# A nanobody against a DUF4362 protein from Jeotgalibacillus

The surface this nanobody covers on its target, a DUF4362 domain-containing protein from Jeotgalibacillus, is a set of β-strands bordered by loops. The strands mix charged, polar and nonpolar side chains, while the loops are rich in acidic residues and prolines.

Target sequence: MVKKLTLLLTLLLLSACASNNLENTTEVKVSFWKGEEPGSKKDIIQEEKDVDVFVSSTADAEELEPARVIKTAPLLQYSLVQDEEVLDYHLWISENDEGYIQSLRPEESRTYQLDTSSIESLKNLLLENDNEVLLDEISFE

Starting nanobody: QVQLVESGGGLVQAGGSLRLSCAASGFESSPGSMYWYRQAPGKEREWVAAILLWGGREEYADSVKGRFTISRDNAKNTVYLQMNSLKPEDTAVYYCYVFAPFQYWGQGTQVTVSA

Predicted starting complex, target first:
Amino acid sequence: MVKKLTLLLTLLLLSACASNNLENTTEVKVSFWKGEEPGSKKDIIQEEKDVDVFVSSTADAEELEPARVIKTAPLLQYSLVQDEEVLDYHLWISENDEGYIQSLRPEESRTYQLDTSSIESLKNLLLENDNEVLLDEISFE
Amino acid sequence: QVQLVESGGGLVQAGGSLRLSCAASGFESSPGSMYWYRQAPGKEREWVAAILLWGGREEYADSVKGRFTISRDNAKNTVYLQMNSLKPEDTAVYYCYVFAPFQYWGQGTQVTVSA
């Protein structure tokens, strides 16, 4: 009984972070990586439909099973900007239609896999703006 | 090799002040967003404050808003946590953290606030 409640709390924590906080996002700030470090290229996304692509992609991502550690540097960092806080994530999208995110906060650092529709929508948004070349591949330990 | 080294902890009476430092080395340019966490005995590690990559936006946990101030000196690759109006509840080991591209933690600095 207690372990089932603990599991439910874990699921609620993941769902609560994904559903409750993300709905208040007013803009998305993007910082592109260059090699192993954040680069100088940045973008601000304020159109509601484009913000919604990031919000829904983040909310719909599912924990990767089994857990794996990504060794490839991310494509970019994105920040879901809300009134009182900013939620930061690393994003990986490859040319082979693999996509993942991780929260920069360690309590939520599990790797989450993006669903296919999220990968397509994010790719279209990023490539339409000519902002970034996708990763060749994503490596795990 | 990336390293984060905290300093500035110590013993202080309630109502007093301390300034913590976190020196980051091993980055070619910037460690990105930098975070302070703390862990009190018997409790889980909790977030305290952040200074974000984009625009240097500062964020604080509710329990420290108005008392703590985070700042960064980019020339020294160092982040600071100015802690004012300290309470016994602020007693903890304070950790510096970055995630760029991997998770990096400092070794921590002890802060003890006596009544």

All structures and binding effects described here are computed, and none is an experimental observation. Residues are numbered sequentially along each chain, without an antibody numbering scheme.

## P31L and L53W

Binder P31, in CDR1, has no stable partner, while L53 in CDR2 rests against target P38. With both swapped, predicted binding is greatly improved, and this becomes the working design.

L31 takes over the contact with target P38, and W53 lies across target K29, S31, Q77 and S79, hydrogen bonding to the last. Binder S33 gains a bond to target D88, although CDR1 loses its bonds to target E37. Broader coverage of the strands probably helps, but the credit cannot be divided between the swaps.

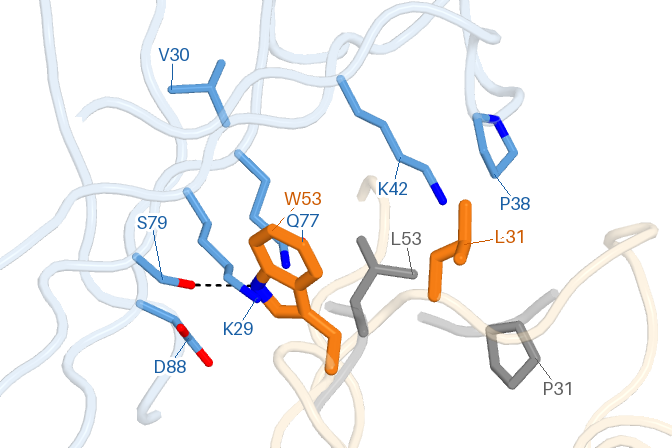
L53W and P31L near target K29, P38, Q77 and S79, with old side chains gray, new ones orange and target residues blue. In every panel, a dashed line is a polar contact in that particular model; a bond that most other predictions lack is treated as absent in the text.

## L52Y

Binder L52, in CDR2, touches target V86. The tyrosine design far outperforms the working design in silico and replaces it.

Y52 keeps that contact, extends to target D88 and hydrogen bonds to target R105. A ring tipped with a hydroxyl seems well suited to a place where a nonpolar residue adjoins charged ones.

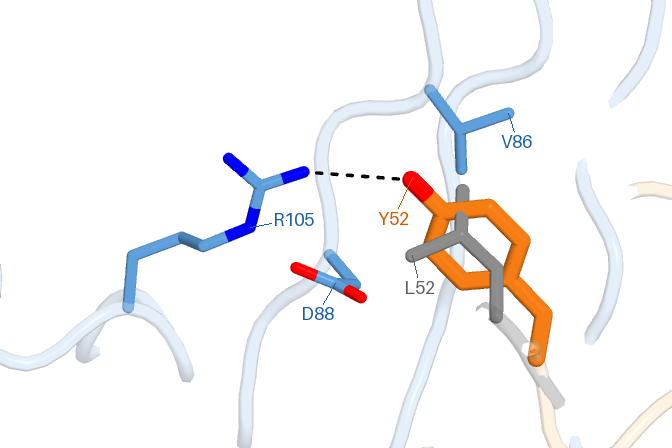
L52Y beside target V86, D88 and R105.

## Y52E

Glutamate now replaces the tyrosine that spans target V86, D88 and R105. Predicted binding is sharply reduced, so Y52 stays.

E52 forms a salt bridge with target K29 in place of the former contacts. The ion pair apparently cannot repay the lost packing and hydrogen bond, and a carboxylate may be unwelcome near target D88.

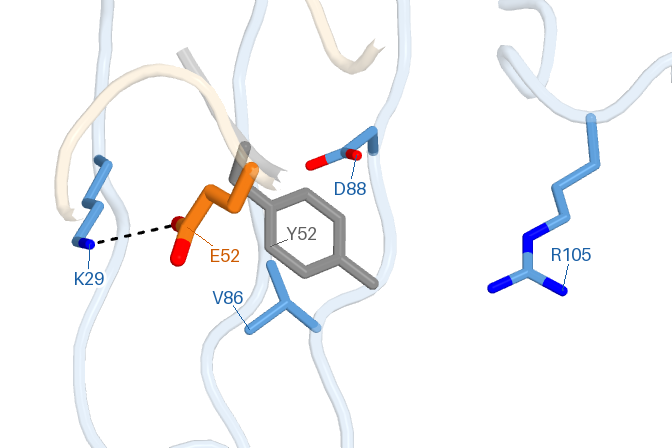
Y52E with target K29, V86, D88 and R105.

## W54F and G55E

In CDR2, W54 contacts target K29, S79, V81 and V86 and hydrogen bonds to S79, whereas G55 has no lasting contact. The double swap is far inferior by the score and is dropped.

No reliable bound arrangement emerges, so contacts cannot show whether the smaller ring, the added charge or the loss of glycine's flexibility is responsible.

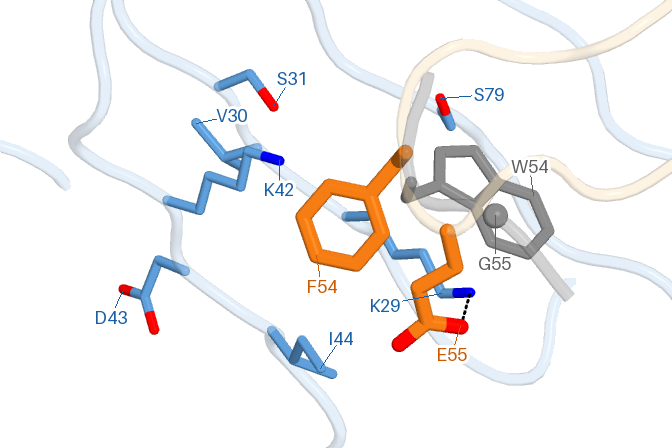
W54F and G55E near target K29, K42, I44 and S79.

## W54F

Here phenylalanine alone replaces the tryptophan lying between target K29, S79, V81 and V86. This design underperforms badly in silico, and the working design keeps W54.

Its placement on the target is uncertain, but W54F is evidently damaging by itself in this background. Phenylalanine offers less surface and lacks the indole NH, either of which could matter beside target S79.

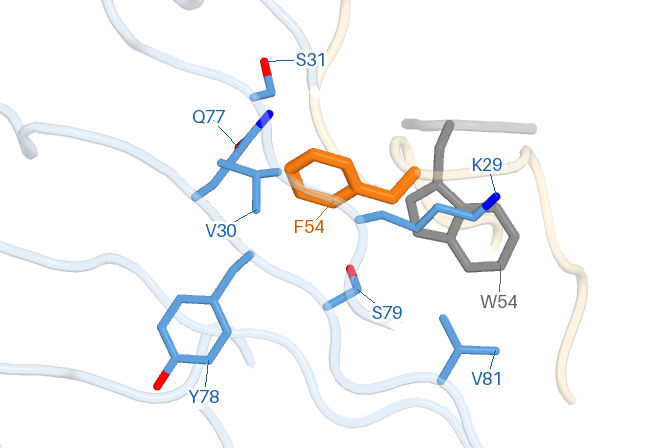
W54F laid onto the earlier design's pose, with target K29, S31, S79 and V81.

## R57Y

Binder R57, in CDR2, hydrogen bonds to the backbone of target Q82 and D83 and leans on V86. With tyrosine, predicted binding is reduced, and arginine is retained.

Y57 finds no regular partner. Arginine's flexible reach, hydrogen bond donors and positive charge probably suit this acidic loop better than a rigid ring does.

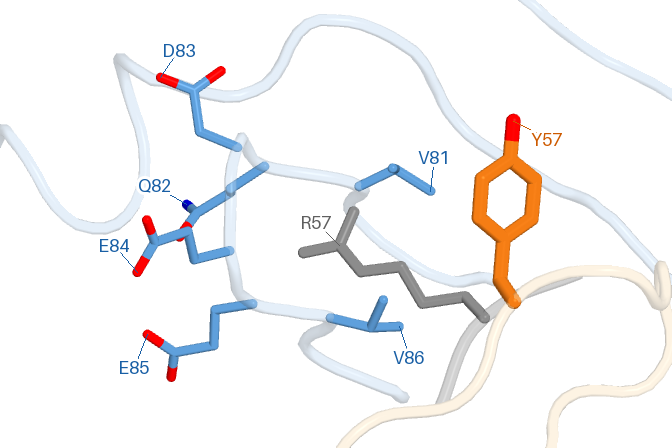
R57Y alongside the target segment from V81 to V86.

## W54F and P101T

This design pairs the swap of W54, partner of target S79 and its neighbours, with one at CDR3 P101, which touches target W33 and A73. It is much inferior by the score, and neither swap is adopted.

The complex cannot be modelled with confidence. Threonine, at least in this setting, does not make up for replacing the tryptophan.

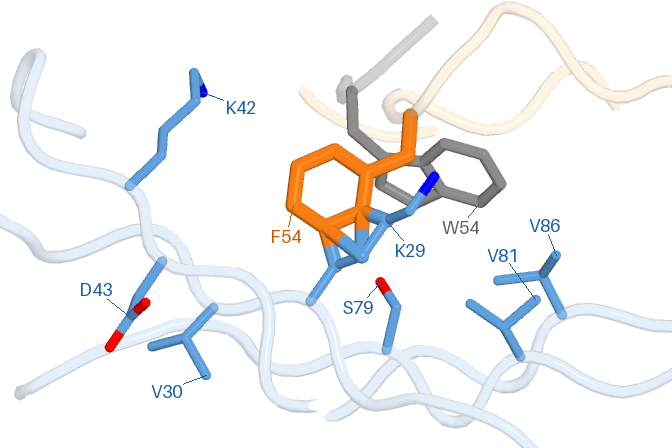
W54F near target K29, S79, V81 and V86.

## G32V, W54F and P101T

The same swaps, at W54 by target S79 and at P101 by target W33 and A73, are joined by one at CDR1 G32, which has no settled contact. Predicted binding is improved, and all three enter the working design.

V32 meets target P38, and F54 sits against target K29, S79 and V86. T101 keeps the contact with target A73 and hydrogen bonds to target W33 and the backbone of E36. The backbone of binder A100 also bonds to target H90.

Only G32V separates this design from the preceding one, so valine makes the difference in this combination. It may both add packing and stiffen CDR1. Whether the other two swaps contribute or are merely tolerated is unresolved.

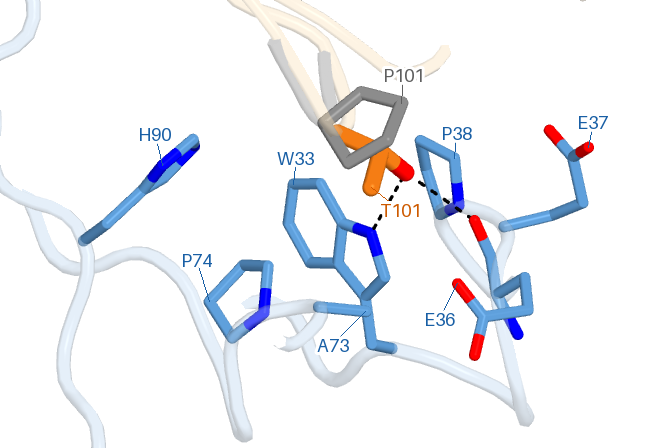
P101T among target W33, E36, A73 and H90.

## F54R and T101H

Arginine replaces F54, which lies against target K29, S79 and V86, and histidine replaces T101, which bonds to target W33 and E36. The design falls far behind in silico and is set aside.

No dependable complex is predicted. Arginine might be repelled by target K29, or histidine might crowd the threonine's site, but neither effect is isolated.

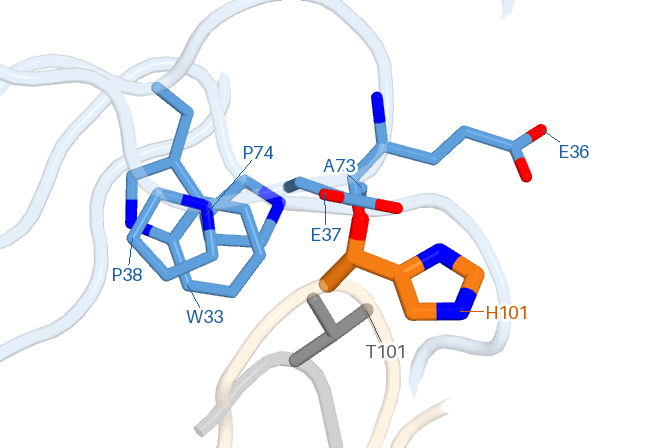
T101H near target W33, E36 and A73.

## G26N, Y52L and F99G

Binder G26 in CDR1 has no consistent partner, Y52 engages target V86, D88 and R105, and F99 in CDR3 covers target H90, Q102 and L104. Swapping all three greatly reduces predicted binding, and the working design stands.

The binding geometry is too uncertain to interpret. Removing two aromatic contact residues at once is a plausible cause.

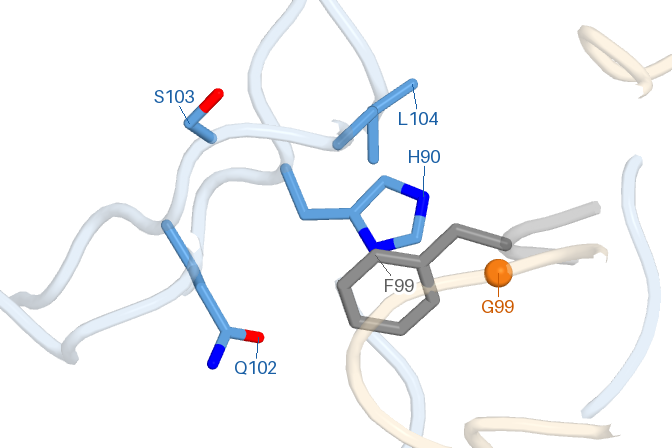
F99G opposite target H90, Q102, S103 and L104.

## F99W

Tryptophan enlarges the binder ring that covers target H90, Q102 and L104. By the score the result is far inferior, so F99 remains.

W99 keeps these partners and adds target S109, but backbone hydrogen bonds from binder A100 to target H90 and from binder L31 to target Q77 disappear. The extra bulk may shift the loops, so touching more of the target need not mean fitting it better.

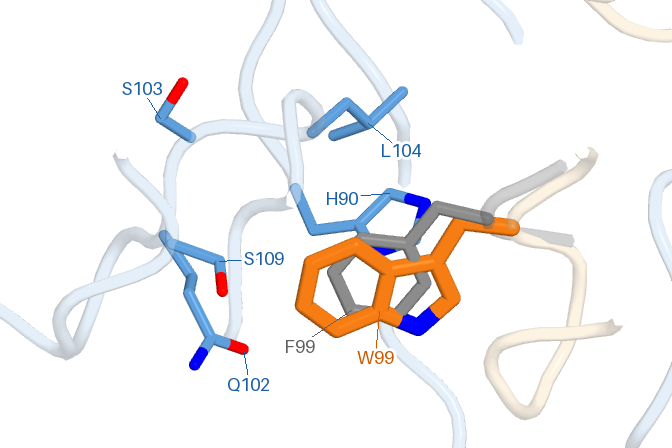
F99W with target H90, Q102, L104 and S109.

## G26D, F54Y and Y97W

Binder G26 makes no stable contact, F54 touches target K29, S79 and V86, and Y97 in CDR3 bonds to the backbone of target L104 while resting on P106. The triple swap strongly underperforms in silico and is discarded.

D26 only grazes target E37, and Y54 contacts target K29, V81 and V86. W97 merely brushes target L104 and P106, without the hydrogen bond. Binder Y35, W47 and Y52 all lose interactions with target R105, suggesting a loosened hold on that loop, though no single swap can be blamed.

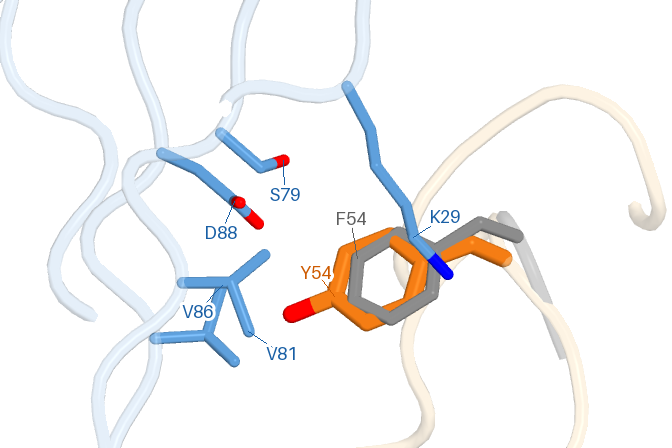
F54Y beside target K29, S79, V81 and V86.

## V32P, Y35W and Y97L

In CDR1, V32 touches target P38, and Y35 bonds to target D88 and lies against R105. Binder Y97 holds target L104 and P106. Predicted binding is much reduced by the three swaps, and none is kept.

The prediction yields no trustworthy placement. Losing both tyrosine hydroxyls could be responsible, as could proline's constraint on the loop backbone.

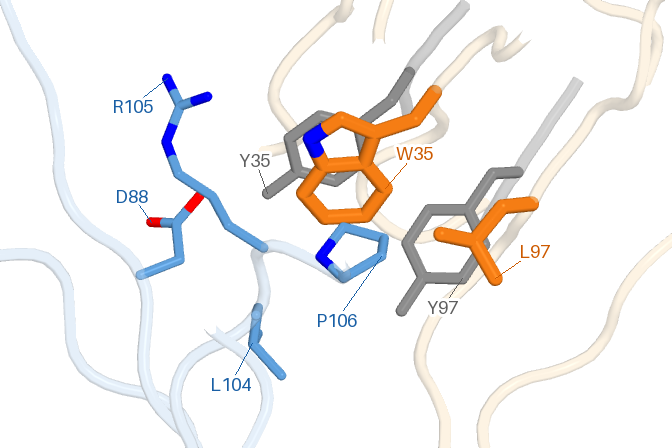
Y35W and Y97L near target D88, L104, R105 and P106.

## F99L

Leucine replaces the phenylalanine over target H90, Q102 and L104. This design is inferior by the score, and F99 is kept.

L99 reaches the same residues, but binder A100 loses its bond to target H90, and binder T101 trades its bonds to target W33 and the E36 backbone for one to the E36 side chain. Since larger and smaller replacements both disturb the A100 bond, phenylalanine's size and flat shape probably help position CDR3.

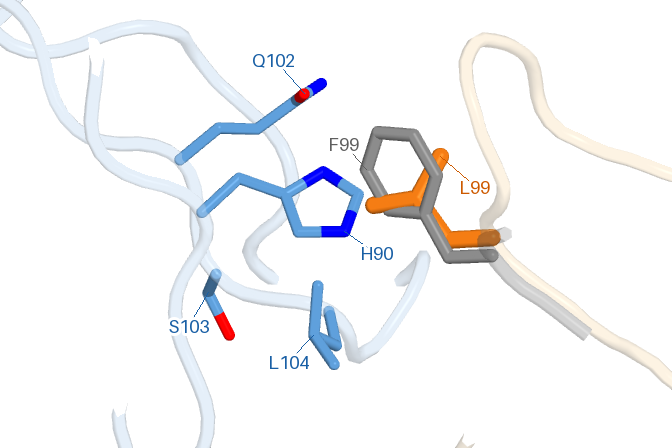
F99L against target H90, Q102, S103 and L104.

## S33D

Binder S33, in CDR1, hydrogen bonds to target D88. With aspartate there, predicted binding is severely reduced, so serine stays.

D33 bonds to target Q77 but brings its negative charge close to target D88. Exchanging a hydrogen bond to that carboxylate for repulsion is the likely cost.

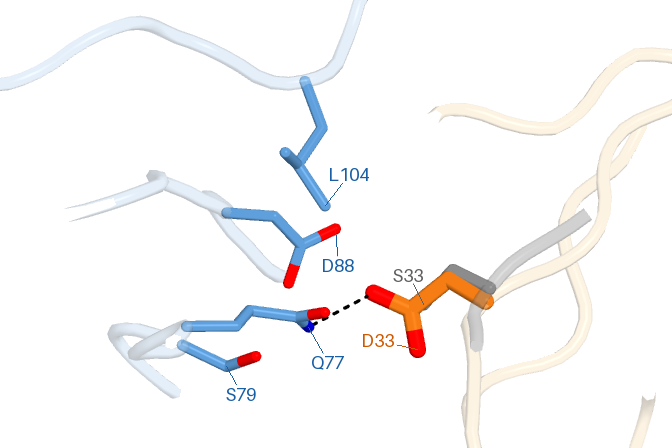
S33D near target Q77, S79 and D88.

## What this target wants from a binder

The best design carries P31L, G32V, L52Y, L53W, W54F and P101T. It far outperforms the starting nanobody in silico, and its interface is predicted with confidence.

Final sequence: QVQLVESGGGLVQAGGSLRLSCAASGFESSLVSMYWYRQAPGKEREWVAAIYWFGGREEYADSVKGRFTISRDNAKNTVYLQMNSLKPEDTAVYYCYVFATFQYWGQGTQVTVSA

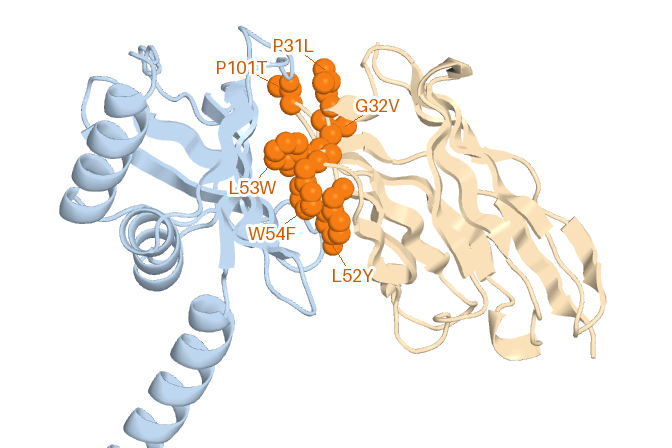
The whole final complex, with the target pale blue, the binder pale orange and side chains that differ from the start as orange spheres.

The predictions favor aromatic binder residues over the strands: Y52 at target V86, D88 and the adjoining R105, W53 across target K29, S31, Q77 and S79, and F99 on target H90, Q102 and L104. They favor nonpolar L31 and V32 against target P38. Binder position 54 takes tryptophan or phenylalanine, the latter faring well only alongside V32 and T101.

Around these contacts, the favored side chains are hydrogen bond donors: binder S33 and Y35 for target D88, R57 for the backbone of the acidic loop, Y97 for the backbone of target L104, and T101 for that of target E36. The predictions argue against acidic residues at binder positions 33 and 52, tyrosine at 57, and either tryptophan or leucine in place of F99.